A minibinder against a heavy metal transport/detoxification protein

A surface that sets cysteines and small side chains beside exposed carboxylates poses a mixed problem: its partner must fit closely in some places and accommodate charge in others. The heavy metal transport/detoxification protein from Comamonadaceae presented such a site. Two cysteines and a histidine lay around the start of one helix, and a second helix ended in two glutamates, followed by a glycine and a tyrosine in a loop.

Target sequence: MNQIFTVEGMTCGHCEKAVTQALLAVDSQAKITIDRLHNTVQVESEKPRDALAQAIAEEGYRVTV

Starting minibinder, 87 residues: NLERFSEEEVREMFAEAIRILAERGSPSAAVDEMKRAVRRIAAAGMLEPAYVEHVLRLLDRFRPLSVKEASRKLELVLRKVVRLAFN

The two are predicted to dock like this:
């Protein structure tokens, strides 16, 4: 299932890696694509949307659903 | 050109923050120590400046947490910083 989030504040490569690792901790099989120019995080995962959004928010980034 | 820390040295710096939390029961004191460690690592050029600013702000959000929750969040920050700095 392809889930797309709007995520603000990812301003560097380490920021992207932090978000990627947070999502992989929820679903180790997730396929993740981050586009900082459009503030989007695309996640291929069957995990609940709320769990994925919470993982990103726990990193301190603003998630808009 | 700055002298870099080993992975073990970074883990030891963060372990001090977690030890302070366990011994003193003060999330705020532990956050102060973790922020000192992050700044040392940043001065060594091991983390991107934008990520440093971000994580310093994130750590401040842990100050009002219970000891149990602060401990969990500080452990997560340790793991993430080590992974970023050495990957």

The structures were computed and every binding outcome was inferred from them, with nothing measured.

In the starting model, the binder's loop residue Glu48 lay against target Cys12 and His14 and hydrogen bonded to the backbone of Gly13 and His14, while its own backbone bonded to His14. On binder helix 3, Ala50 touched target Cys12, Tyr51 met His14 and Cys15, and Leu58 met Glu59. Binder His54 bonded to the backbone of target Glu59 and rested on Gly60 and Tyr61.

On binder helix 4, Arg72 and Lys73 formed salt bridges with target Glu58, and Lys80 with Glu59. Binder Arg83 touched target Gln21, and Leu84 lay against His14 and Lys17. Each trial was made from the best design so far and compared with it.

The first trial, Y51I/K80R, lowered predicted affinity. It removed the aromatic ring beside target His14 and Cys15 and changed the cation paired with Glu59. The variant could not be placed reliably on the target, so its contacts were unknown, and neither mutation could be blamed individually.

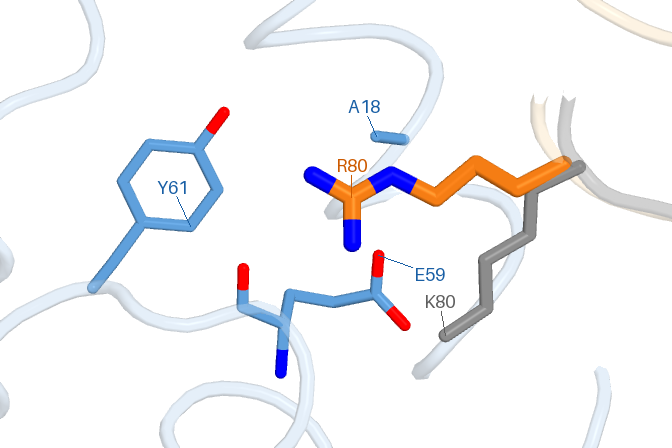
K80R overlaid on the earlier pose near target Ala18, Glu59 and Tyr61, with the old side chain gray, the new one orange and target residues blue. Throughout, dashed lines are the polar contacts of just the one model drawn; the description keeps to bonds found in a majority of the models.

Y51V, tried alone, had a negative predicted effect. No dependable binding arrangement emerged. A short, branched valine probably could not cover target His14 and Cys15 as the broad tyrosine ring had.

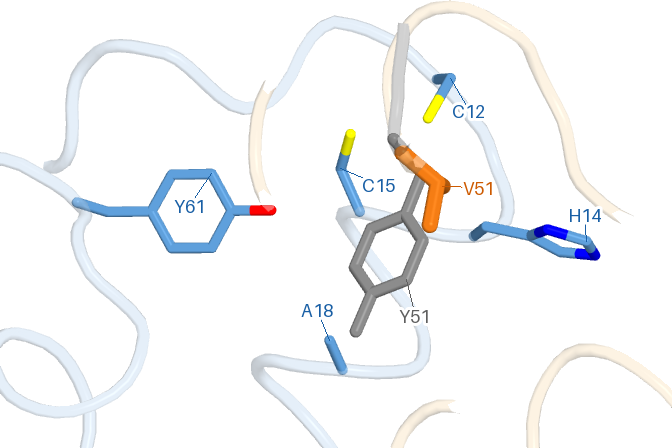
Y51V overlaid on the earlier pose near target Cys12, His14 and Cys15.

With R72N, predicted affinity was about the same. The short, neutral asparagine gave up the salt bridge to target Glu58, and binder Leu84 lost its contact with His14. The bridge appeared dispensable, perhaps because binder Lys73 paired with the same carboxylate. The starting design was retained.

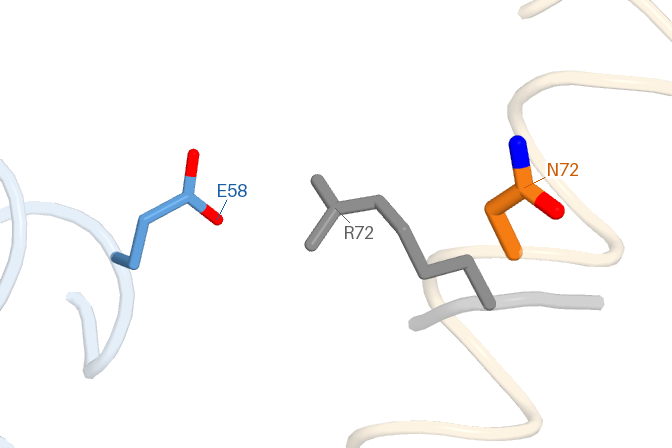
R72N with target Glu58.

K80R on its own gave much higher predicted affinity. Lysine had contacted only target Glu59, whereas arginine kept that salt bridge and also lay against Ala18, Gln21 and Ala22. Elsewhere, binder Leu58 gained contact with target Gly60, and Leu84 with Ala18. Arginine's reach and flat guanidinium group probably let one residue engage both target helices. This became the best design so far, and it pointed to Y51I as the liability in the first trial.

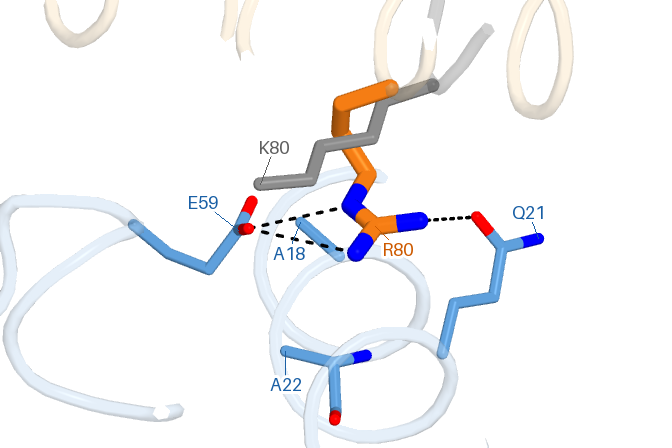
K80R with target Ala18, Gln21, Ala22 and Glu59.

The predicted effect of A50Y was strongly negative. Alanine had set just a methyl group against target Cys12, and the tyrosine variant had no trustworthy placement. A large, rigid ring may have been too much to fit beside the cysteine loop.

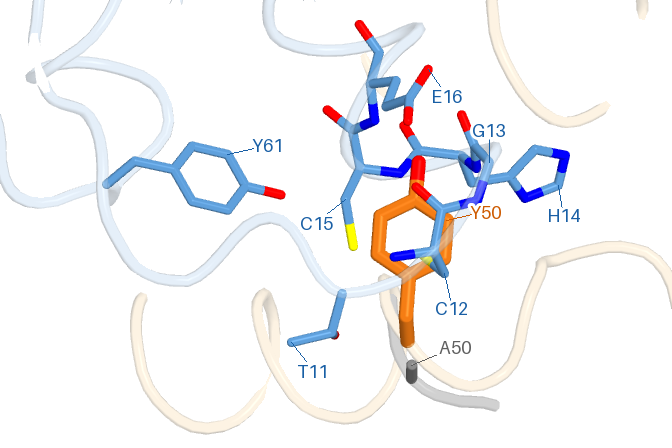
A50Y overlaid on the earlier pose near target Thr11, Cys12 and Cys15.

A50N/H54K made predicted affinity much lower. An amide replaced the methyl beside target Cys12, and a flexible cation replaced the ring that had bonded to the Glu59 backbone and rested on Gly60 and Tyr61. Either could have spoiled the fit, but the modelled complex was too uncertain to interpret.

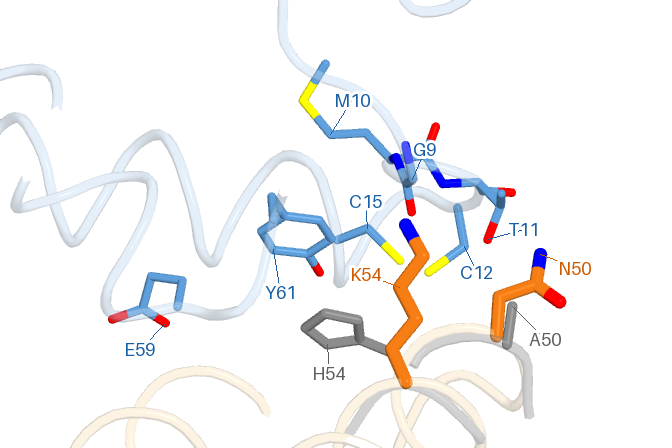
A50N/H54K overlaid on the earlier pose near target Cys12, Glu59 and Tyr61.

For E48S/R80Q, the predicted effect was large and negative. Serine was probably too short to reproduce the glutamate's bonds to the backbone of target Gly13 and His14, and glutamine had no charge to pair with Glu59. With two parts of the interface altered and no reliable structure, the loss could not be apportioned.

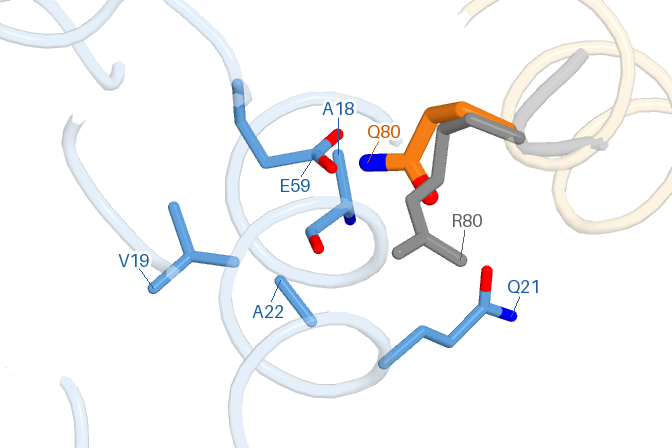
R80Q overlaid on the earlier pose near target Ala18, Gln21 and Glu59.

A50E/F86N left predicted affinity essentially unchanged and was not carried forward. Glu50 kept the contact with target Cys12 and added Thr11, while binder Leu84 lost Ala18. Position 86 on binder helix 4 had no consistent contact with the target before or after. Position 50 could evidently hold more than a methyl group, perhaps because a flexible glutamate could bend aside where tyrosine could not.

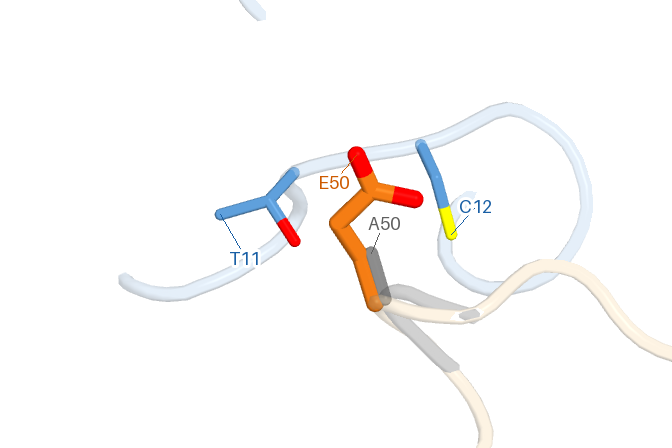
A50E with target Thr11 and Cys12.

Predicted affinity was far lower with E48W/R72N, and the binder's position became uncertain. Since R72N had been neutral in the starting design, suspicion fell on the tryptophan. A carboxylate suits the exposed backbone NH groups at the start of a helix, where target Gly13 and His14 lay, and a bulky indole cannot accept hydrogen bonds in the same way.

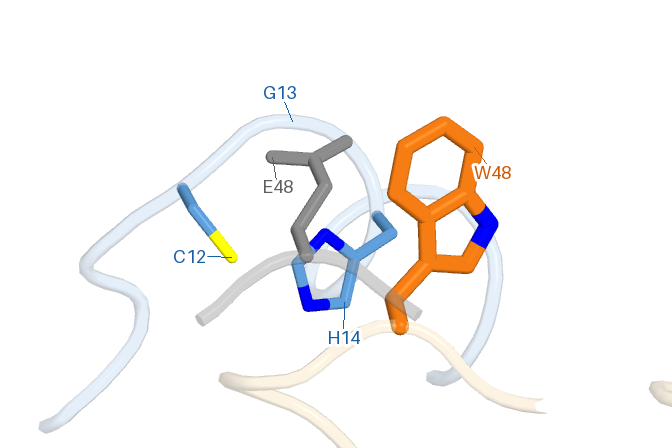
E48W with target Cys12, Gly13 and His14.

Y51T/H54F had a strongly negative predicted effect. Threonine removed the ring that had covered target His14 and Cys15. Phenylalanine preserved a ring at binder position 54 but could not hydrogen bond to the target Glu59 backbone. Both losses were plausible causes, though no credible complex was available to show the new contacts.

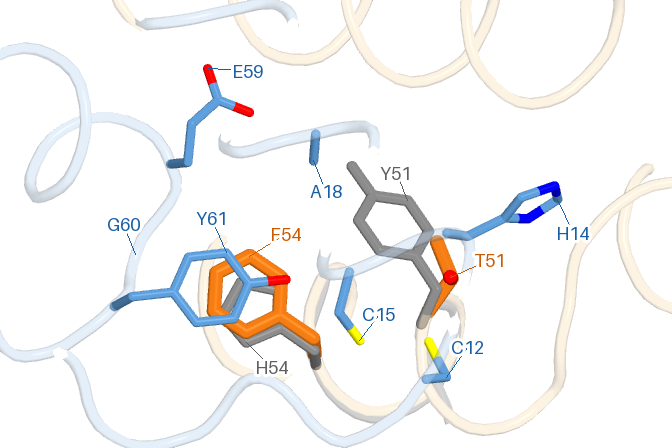
Y51T/H54F overlaid on the earlier pose near target His14, Cys15, Glu59 and Tyr61.

The single mutation L84F sharply lowered predicted affinity. Leucine had fitted against target His14, Lys17 and Ala18, and the variant found no well-defined place on the target. Both side chains are hydrophobic, so the size or flat shape of the ring was the likely difficulty.

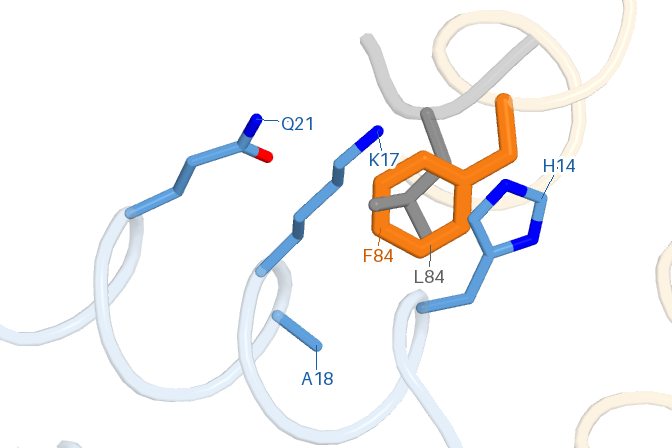
L84F with target His14, Lys17, Ala18 and Gln21.

For K73R/R83S, the predicted effect was positive. In place of lysine's salt bridge, Arg73 lay against target Glu58 and hydrogen bonded to its backbone. Ser83 only grazed target Gln21, on which arginine had rested. The gain came even though binder Glu69 now sat near the like charge of target Glu58. The backbone bond may have seated helix 4 more precisely, but neither mutation was tested alone. Both were carried into the best design so far.

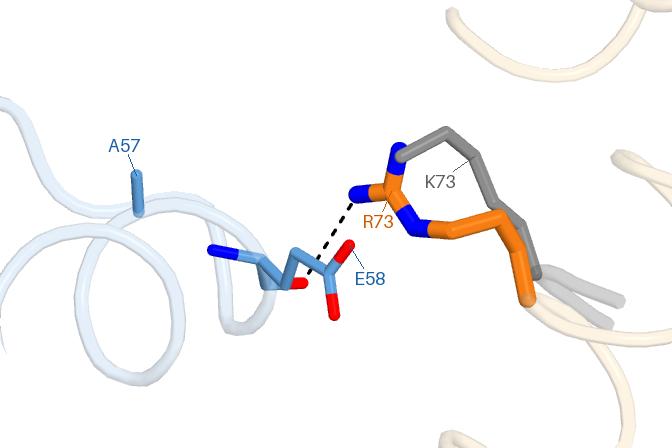
K73R with target Ala57 and Glu58.

E48N/L58I gave much lower predicted affinity, with no dependable model of the complex. Asparagine offered the backbone of target Gly13 and His14 a shorter, uncharged partner, and isoleucine moved the branch point of the side chain facing Glu59 and Gly60. The result agreed with a need for binder Glu48, although the isoleucine could also have contributed.

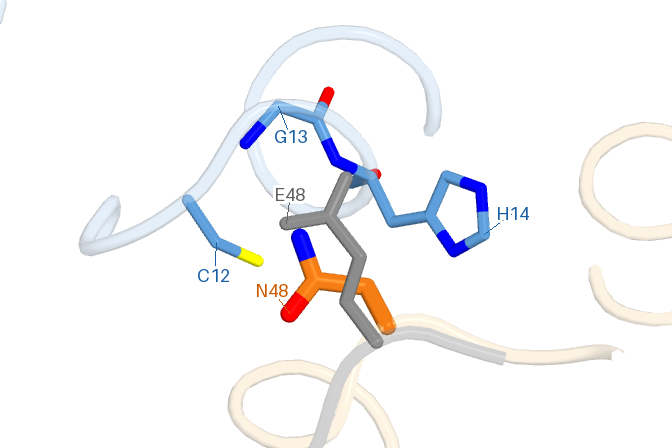
E48N overlaid on the earlier pose near target Cys12, Gly13 and His14.

The pair L58F/R72K had a negative predicted effect. Phe58 kept leucine's contacts with target Glu59 and Gly60 and added Glu58, but Lys72 did not preserve the salt bridge to Glu58. Binder Arg73 also lost its packing and backbone bond there, and Glu69 was no longer close to that carboxylate. The larger ring may have disturbed the neighbouring arginine's hold, though its role could not be separated from that of R72K.

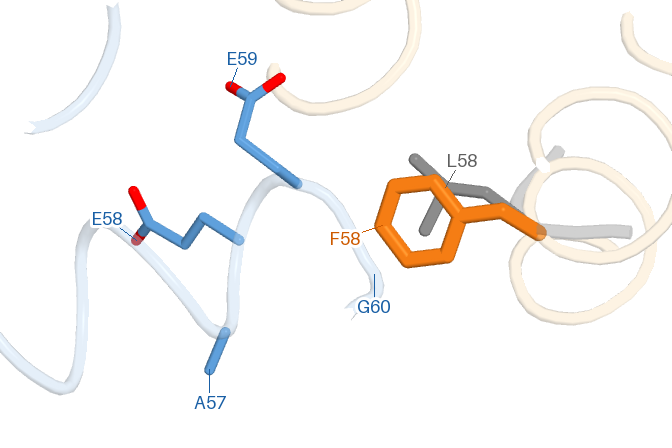
L58F with target Glu58, Glu59 and Gly60.

R80Q by itself lowered predicted affinity. Glutamine touched target Ala18 and Glu59 and hydrogen bonded to Gln21, Glu59 and the Ala18 backbone, but the salt bridge and the packing against Gln21 and Ala22 were gone. Neutral hydrogen bonds apparently did not make up for arginine's charge and reach. The loss was milder than with E48S/R80Q, which suggested, despite the different parent design, that E48S had carried a cost of its own.

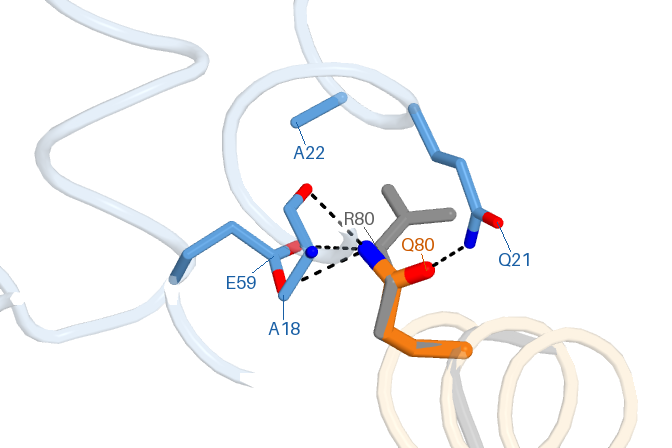
R80Q with target Ala18, Gln21, Ala22 and Glu59.

V77I made no appreciable difference to predicted affinity and was not kept. Neither valine nor isoleucine at this helix 4 position made lasting contact with the target, so the added carbon probably had little to contribute.

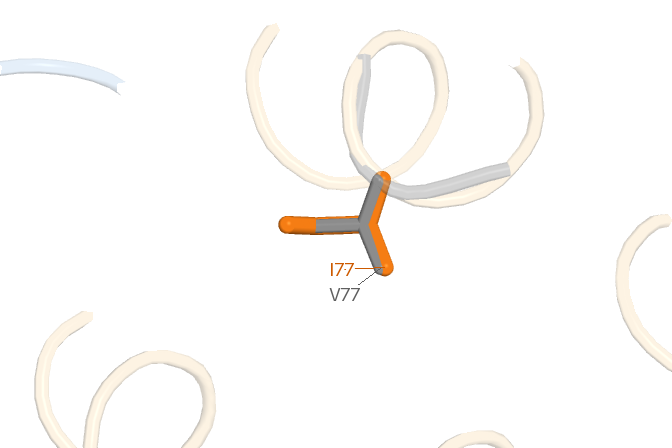
V77I, with no target residue near enough to be drawn.

The best design overall was K73R/K80R/R83S, with much higher predicted affinity than the starting design. Its interface was modelled with confidence and included a hydrogen bond from binder His54 to target Tyr61.

Final sequence: NLERFSEEEVREMFAEAIRILAERGSPSAAVDEMKRAVRRIAAAGMLEPAYVEHVLRLLDRFRPLSVKEASRRLELVLRRVVSLAFN

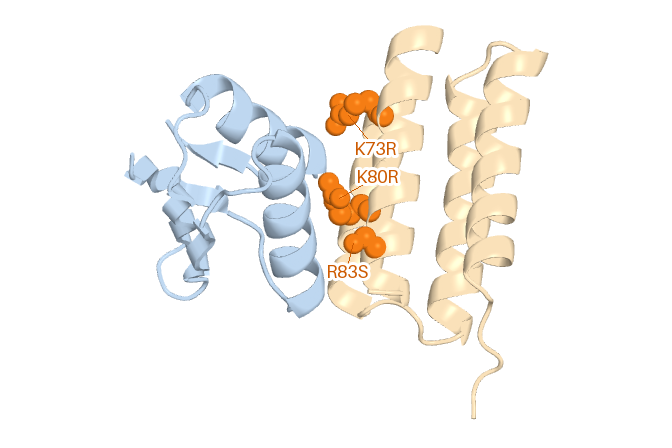
The final complex, with the target pale blue, the binder pale orange and the side chains that differ from the start as orange spheres.

Against this target, the predictions most clearly favored arginine at binder position 80, where it paired with target Glu59 while reaching Ala18, Gln21 and Ala22. They also favored tyrosine at 51 over target His14 and Cys15, and leucine at 84 against His14, Lys17 and Ala18. On the evidence of paired mutations only, they preferred glutamate at 48 for the backbone of target Gly13 and His14, histidine at 54 for both packing and hydrogen bonding, leucine at 58, and arginine at 73 beside target Glu58 together with serine at 83.

Binder position 50 accepted alanine or glutamate, and positions 72, 77 and 86 each tolerated a substitution. The changes to avoid were large rings at 50 or 84, short branched residues at 51, loss of the charge at 80 and, less certainly, any of the replacements tried at 48, 54 or 58. Overall, the predictions favored a binder that fitted closely around the cysteines without crowding them and met the acidic helix with arginines that supplied packing as well as charge.